# Mutating a minibinder against an AlpA family regulator

A tyrosine projecting from a target helix lay at the centre of the binding site, contacted from two helices of a 71-residue minibinder. The target was an AlpA family transcriptional regulator from Alphaproteobacteria. All structures and outcomes here were computed rather than measured, and real binding may differ.

Target sequence: MAERFMTMEQVRGRVALSKTEIYRKIKAGAFPKPVPLGTQKVAFVESEVAAWMDDRLRARAEGEGAERRSQQGRDAVSARPDRANG

Starting binder: PSMEEISESVLNRIDYYAYQAPDFFIPKNDAIERLLRSSARREFVLKLAAVPADDREGFLRVISEMIAANQ

The two are predicted to dock like this:
């Protein structure tokens, strides 16, 4: 399966942001940068856009998890060297 | 080239330059989109298409002029 490229119009519809907001986030390093496709053309990588959306959900959940951990203890103890070589 | 092909090329250049020059495009994007939805769309696209591919300054200048003319 090859990656899918998305136009800016397609990205706007997926992430529910205006084009202006997307440009701001790209400038700030907070949104995946587009890929040059040749002379004077860019596109976005669908998997990178999806990962950005997942990261937004993870950041919300992580804030809740970090708040819980902060309340549990003074010391952050790394409990789990869970390494699978799959 | 067809008008559809010309429009696609121009829109690609807009997105390309917006990535490279966000300080120009961020404040102007709403006006650019209004032009693209207006009766001035064909004129706007054709004027931009007439700017040579290596003339970024000229491309940005046409955008500014068309925004001002359609305020």
């Amino acid at each position: 399966m090859a990656e899918r490229f998305m136009t800016m119009e397609q990205v706007r519809g997926r992430v529910a942001l205006s084009k202006t907001e997307i440009y701001r986030k790209i400038k700030a390093g907070a949104f995946p940068k587009p890929v040059p496709l040749g002379t004077q053309k860019v596109a976005f990588v669908e998997s990178e856009v999806a990962a950005w959306m997942d990261d937004r959900l993870r950041a919300r959940a992580e804030g809740e998890g970090a708040e819980r951990r902060s309340q549990q203890g003074r010391d952050a103890v790394s409990a789990r060297p869970d390494r699978a070589n799959g | 080239p067809s008008m559809e092909e010309i429009s696609e090329s121009v829109l690609n250049r807009i997105d390309y330059y917006a990535y490279q020059a966000p300080d120009f495009f961020i404040p102007k994007n709403d006006a650019i989109e209004r032009l693209l939805r207006s009766s001035a769309r064909r004129e706007f696209v054709l004027k931009l298409a007439a700017v040579p591919a290596d003339d970024r300054e000229g491309f940005l200048r046409v955008i500014s002029e068309m925004i001002a003319a359609n305020q």

That tyrosine, target Y23, met binder D15 and A18 in helix 1 and binder F25, I26 and N29 in helix 2. Nearby, binder carboxylates paired with target R12, K19 and K27, while binder Y16 and Y19 lay against target loop residues. Each trial mutated the baseline, meaning the best design so far. Residues below belong to the binder unless marked as the target's.

## Trial 1: D23P and N29I

The predicted interaction of the D23P/N29I variant was far weaker than that of the baseline. In helix 2, D23 had formed a salt bridge with target K27, and N29 had hydrogen-bonded to target T20 while resting against target Y23. The variant could not be placed reliably. Neither replacement can make those polar contacts, and proline may also have strained the helix.

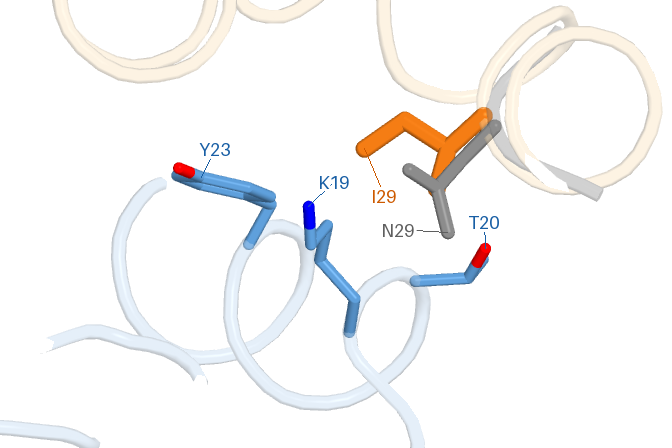
N29I beside target K19, T20 and Y23, with the old side chain in gray, the new one in orange and target residues in blue. Dashes in these pictures mark polar contacts in a single prediction; some don't hold up in repeat predictions, and the text doesn't count them.

## Trial 2: D23N, D30T and E33K

In the prediction, D23N, D30T and E33K appeared to compromise binding severely. Along helix 2, D23 and E33 had paired with target K27 and R12, and D30 had grazed target T20. No dependable complex emerged, plausibly because removing three negative charges and adding a positive one suited this basic surface poorly.

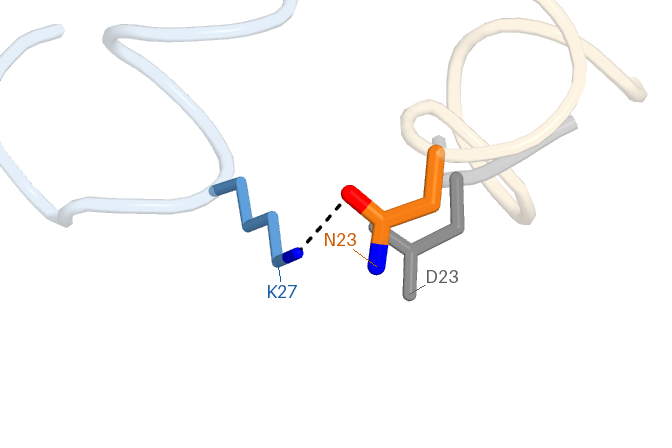
D23N with target K27.

## Trial 3: I26L and E33D

With I26L and E33D in place, the binder was expected to bind far worse. I26 had lain against target Y23, R24 and K27, and E33 had reached target R12. The new contacts could not be established. Although conservative, these mutations moved a branch point and shortened an acid, and either could have spoiled the fit.

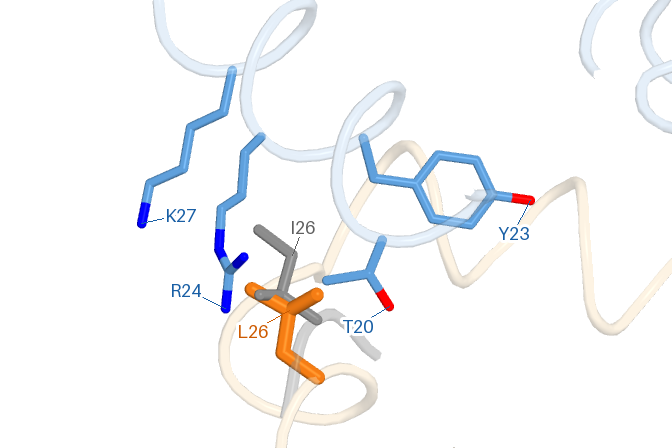
I26L among target T20, Y23, R24 and K27.

## Trial 4: E8A and F25N

With E8A and F25N, the modelled complex seemed more loosely bound. Position 8, in helix 1, had no persistent contact in either form. F25 had packed against target Y23, whereas N25 did not, suggesting that the aromatic ring mattered. Also lost were the backbone hydrogen bond from R13 to target Q40 and the contacts of Y19 with target K33 and P22 with target K27.

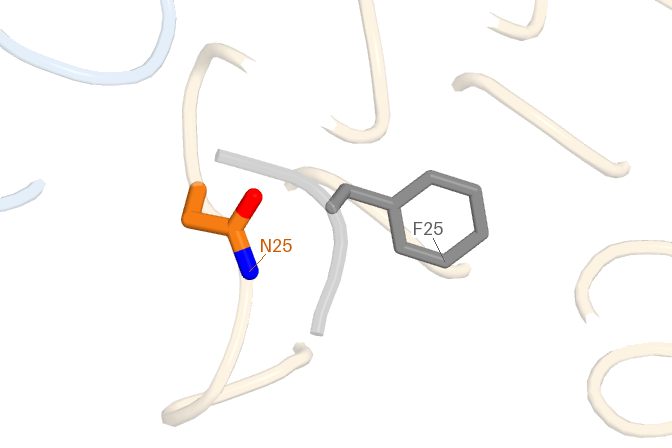
F25N, with the old binder laid onto the new pose and no target residue near enough to draw.

## Trial 5: Y19F and A40N

The Y19F/A40N form was predicted to perform on a par with the baseline and was not kept. F19 retained the tyrosine's contacts with target K33 and P34 but not target I26, and R13 lost its backbone bond to target Q40. Position 40, in helix 3, stayed out of the interface. The hydroxyl of Y19 therefore seemed dispensable here.

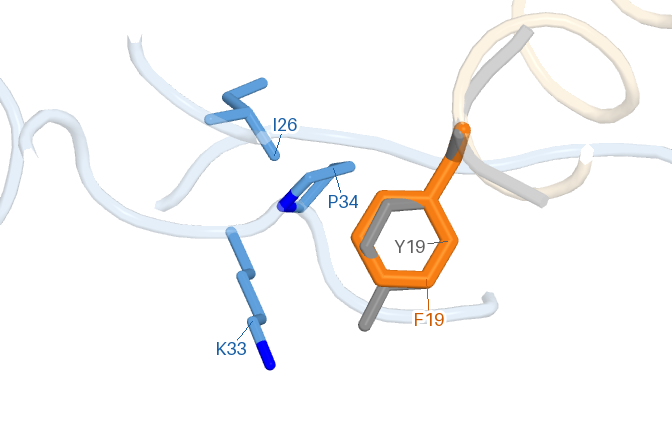
Y19F with target I26, K33 and P34.

## Trial 6: N29Q and D30F

For the N29Q/D30F variant, computed affinity declined sharply. N29 had engaged target T20 and Y23, with D30 at the edge of target T20. No trustworthy arrangement was found afterwards. A longer amide may have misplaced the hydrogen bond, or a bulky ring may have fitted this polar spot badly.

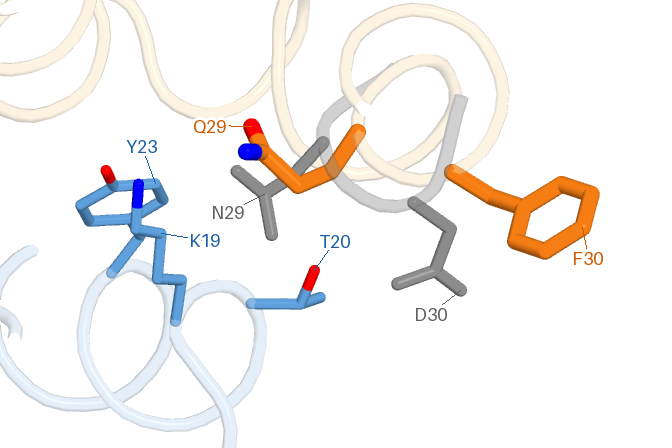
N29Q and D30F near target K19, T20 and Y23.

## Trial 7: L11N and P27E

The modelled interaction of the L11N/P27E variant gained strength, and it became the baseline. Neither position contacted the target consistently before or after, and R13 lost a hydrogen bond to target Q40, so the contacts did not explain the gain. Replacing a proline inside helix 2 may have steadied it, but this was not separated from L11N in helix 1.

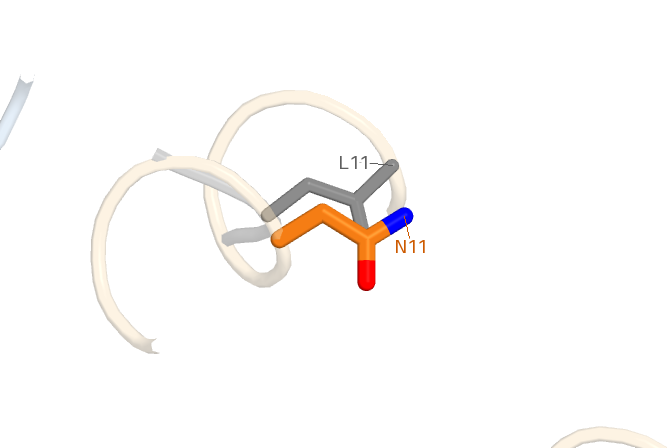
L11N, with no target residue close enough to show.

## Trial 8: Q20L and D54G

Q20L and D54G appeared to boost predicted binding, and both were carried forward. Neither position 20 in helix 1 nor position 54 in a loop held a lasting target contact in either form. Y19 exchanged target I26 for target V42, hinting at a small shift in seating, although the cause of the gain remained unclear.

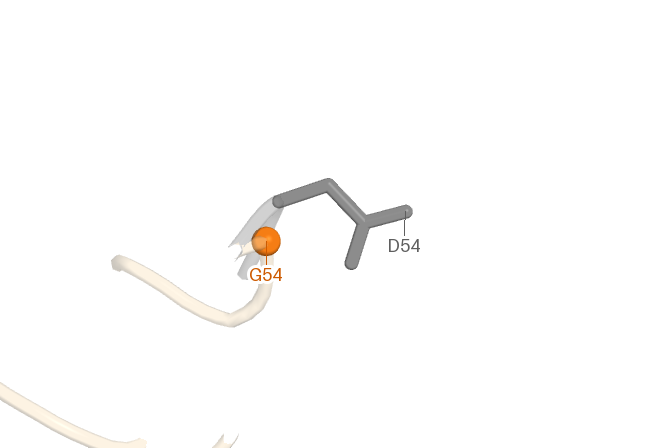
D54G, with no target residue within drawing range.

## Trial 9: I6L, S9A and R37N

With I6L, S9A and R37N in place, the binder was expected to bind better, and it became the baseline. None of these positions engaged the target steadily, before or after, and Y17 lost its hydrogen bond to target Q40. Alanine may have stabilized helix 1, but I6L in the same helix or R37N in helix 2 could equally have contributed.

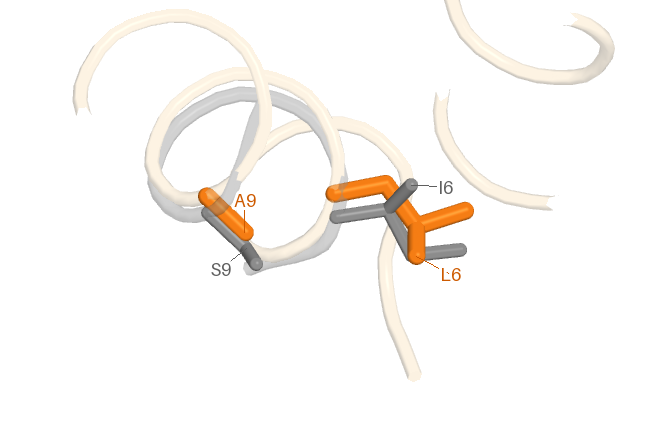
I6L and S9A, with no target residue near enough to appear.

## Trial 10: N12D and I14M

With N12D and I14M, the computed complex seemed just as tightly bound, and the baseline stood. In helix 1, D12 kept the asparagine's packing against target K41 and added a salt bridge to it. I14 had brushed target K19 and Y23, and M14 brushed only the latter, while N29 gained contact with target K19. The new charge pair brought no net benefit, perhaps because exposed salt bridges compete with water.

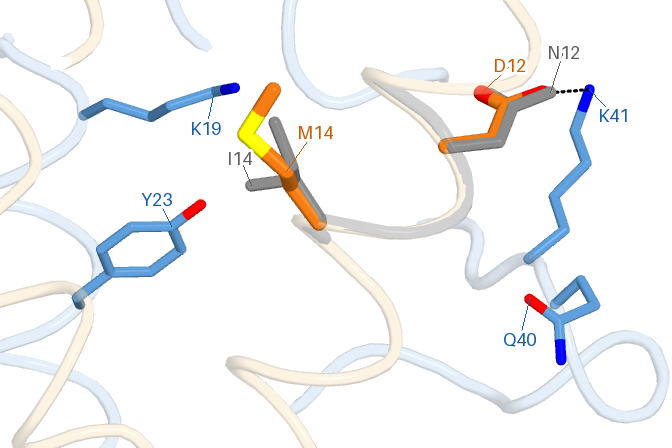
N12D and I14M with target K19, Y23, Q40 and K41.

## Trial 11: N12S, Y16F and N29A

The N12S/Y16F/N29A form was predicted to perform far worse than the baseline. S12 traded packing against target K41 for a hydrogen bond to the backbone of target Q40. F16 kept the tyrosine's contacts with target T39 through V42. A29 touched target T20 and Y23 but lacked the hydrogen bond to target T20, a plausible, though not isolated, cause of the decline.

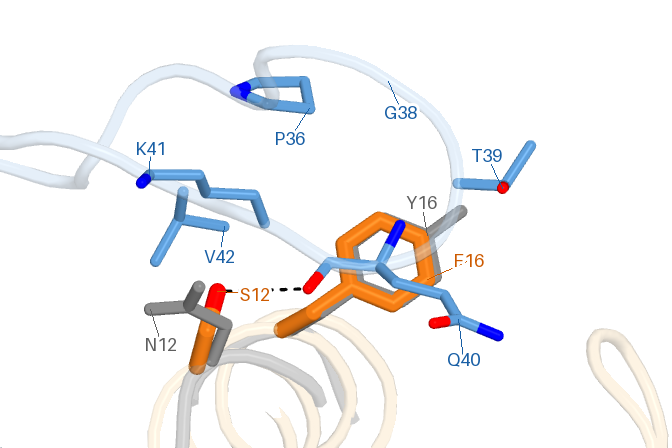
Y16F and N12S beside target P36, G38, T39, Q40, K41 and V42.

## Trial 12: N12E, P22W and D23W

For the N12E/P22W/D23W variant, predicted affinity fell steeply. N12 had rested on target K41, and both P22 and D23 had engaged target K27. The variant's placement was too uncertain to read contacts from. Two tryptophans may have crowded the start of helix 2, besides removing the acid that paired with target K27.

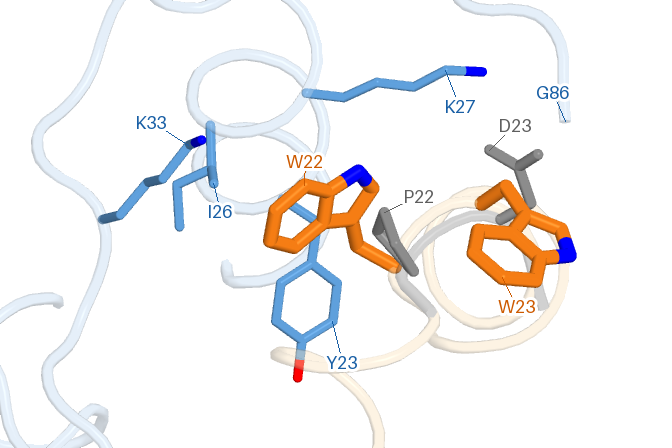
P22W and D23W with target Y23, I26, K27, K33 and G86.

## Trial 13: Y19F, I26V and D30V

The computed interaction of the Y19F/I26V/D30V variant lost much of its strength. V26 kept target R24 but no longer reached target Y23 or K27. V30 lost the hydrogen bond that D30 by now made to target T20, and E33 parted from target R12. Position 19 shifted from target P34, P36 and V42 to target K33 and P34. Since Y19F had been tolerated earlier, the helix 2 mutations were the likelier cause.

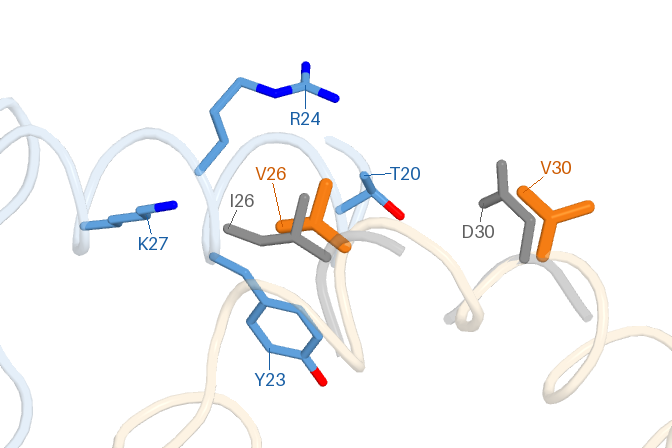
I26V and D30V facing target T20, Y23, R24 and K27.

## Trial 14: D15L and F25W

As modelled, D15L and F25W appeared to impair binding greatly. D15 had touched target M8, formed a salt bridge with target K19 and hydrogen-bonded to target Y23, which F25 also contacted. No credible binding mode remained. Leucine can supply neither polar interaction, and tryptophan may have been too large beside the target tyrosine.

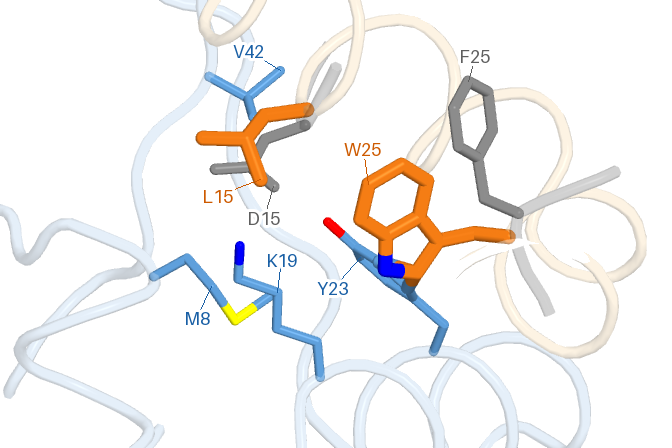
D15L and F25W with target M8, K19, Y23 and V42.

## Trial 15: N29L and G54D

With N29L and G54D in place, the binder was expected to bind worse. L29 lay against target K19, T20 and Y23 without the asparagine's hydrogen bond. D54 lost the glycine's faint contact with target Q40, although A53 gained a backbone bond to that residue. The hydrogen bond from D15 to target Y23 gave way to a backbone one, F25 left target Y23, and Y19 left target P36, suggesting a less favorable seating.

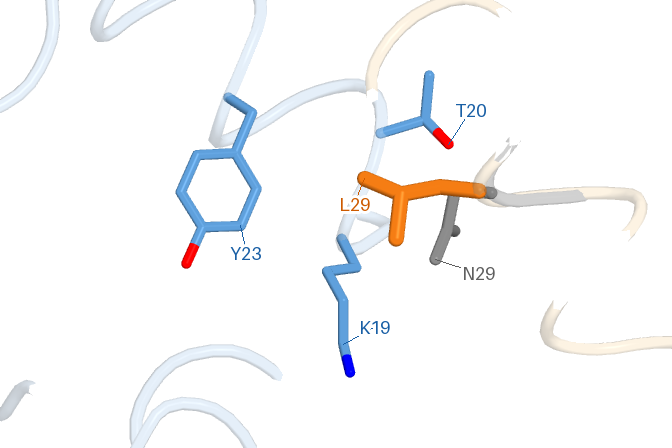
N29L beside target K19, T20 and Y23.

## Trial 16: I26V and D30Q

With I26V and D30Q, the predicted complex seemed far more loosely bound. V26 held target Y23 and R24 but lost target K27, and Q30 only skimmed target T20 instead of hydrogen-bonding to it. As in trial 13, E33 lost its salt bridge with target R12. Shrinking position 26 and neutralizing position 30 may have loosened helix 2, but their shares were unresolved.

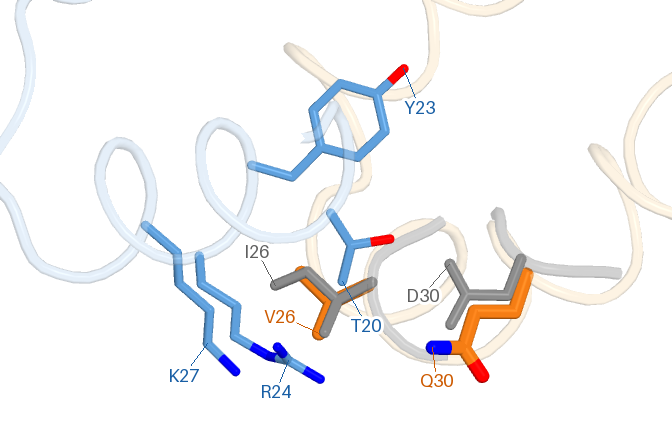
I26V and D30Q with target T20, Y23, R24 and K27.

## Trial 17: Y19W, I26W and E33Y

The Y19W/I26W/E33Y form was computed to perform far worse than the baseline. Y19 had covered target P34, P36 and V42, I26 had fitted against target Y23, R24 and K27, and E33 had paired with target R12. The variant had no well-defined position on the target. Excess bulk, the missing charge, or both could have been responsible.

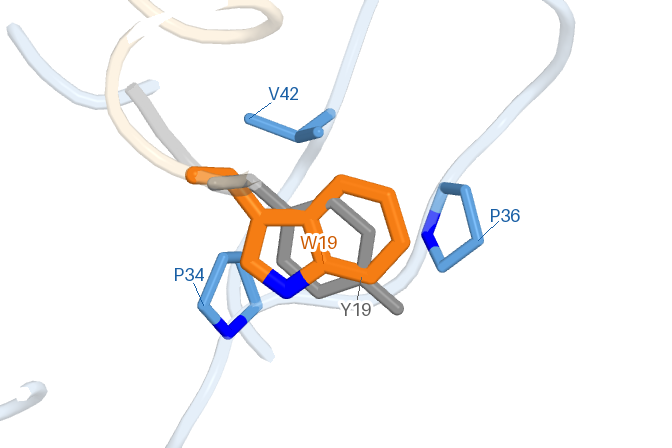
Y19W near target P34, P36 and V42.

## Trial 18: E27D and N29L

For the E27D/N29L variant, modelled affinity declined. D27 lightly touched target R24, whereas E27 had made no regular contact. L29 lay against target K19 and Y23 but lost the bond to target T20. The changes at D15, Y19 and F25 repeated those of trial 15, pointing to the shared N29L mutation as the probable cause.

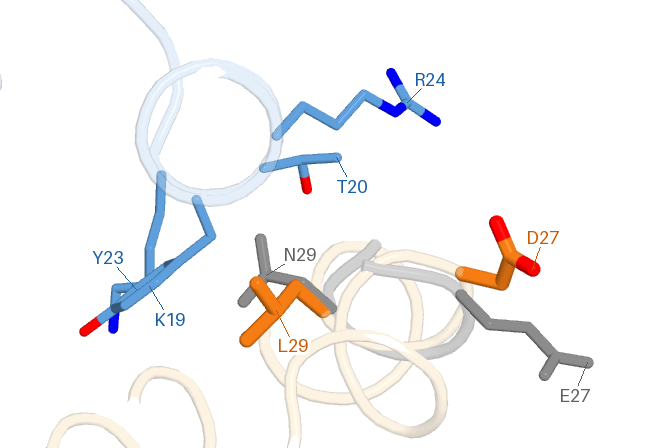
N29L and E27D with target K19, T20, Y23 and R24.

## The resulting design

The best design came from trial 9 and carried I6L, S9A, L11N, Q20L, P27E, R37N and D54G. It was predicted to bind far better than the starting binder, with a confidently modelled interface.

Final binder: PSMEELSEAVNNRIDYYAYLAPDFFIEKNDAIERLLNSSARREFVLKLAAVPAGDREGFLRVISEMIAANQ

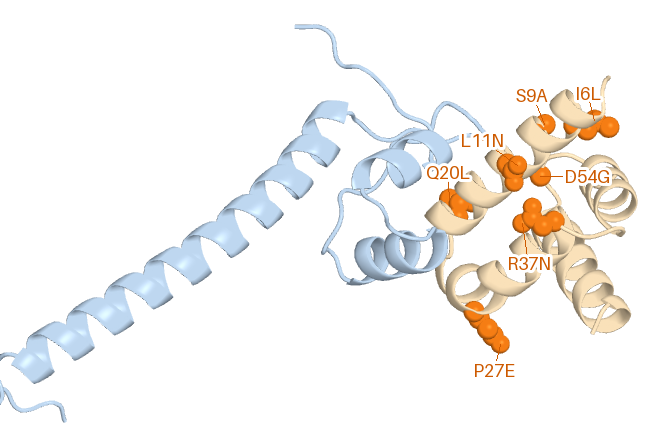
The whole final complex, with the target in pale blue, the binder in pale orange and side chains that differ from the start as orange spheres.

## What the target favored in a binder

The predictions favored enclosing target Y23 with a small A18, an aromatic F25 and a branched I26, flanked by polar side chains. These were an acid at position 15 for target K19 and Y23, and asparagine at 29 and aspartate at 30 for target T20. Acids at 23 and 33 complemented target K27 and R12. Aromatic rings at 16 and 19 covered the target loop residues, with phenylalanine apparently acceptable at 19, as was aspartate at 12.

The predictions disfavored removing the interface acids, replacing N29, reshaping F25 or I26, and adding tryptophans to the binding face, although all of these were tested alongside other mutations. Every predicted gain came from positions without steady target contacts, which favored preserving the binding face and refining the scaffold around it.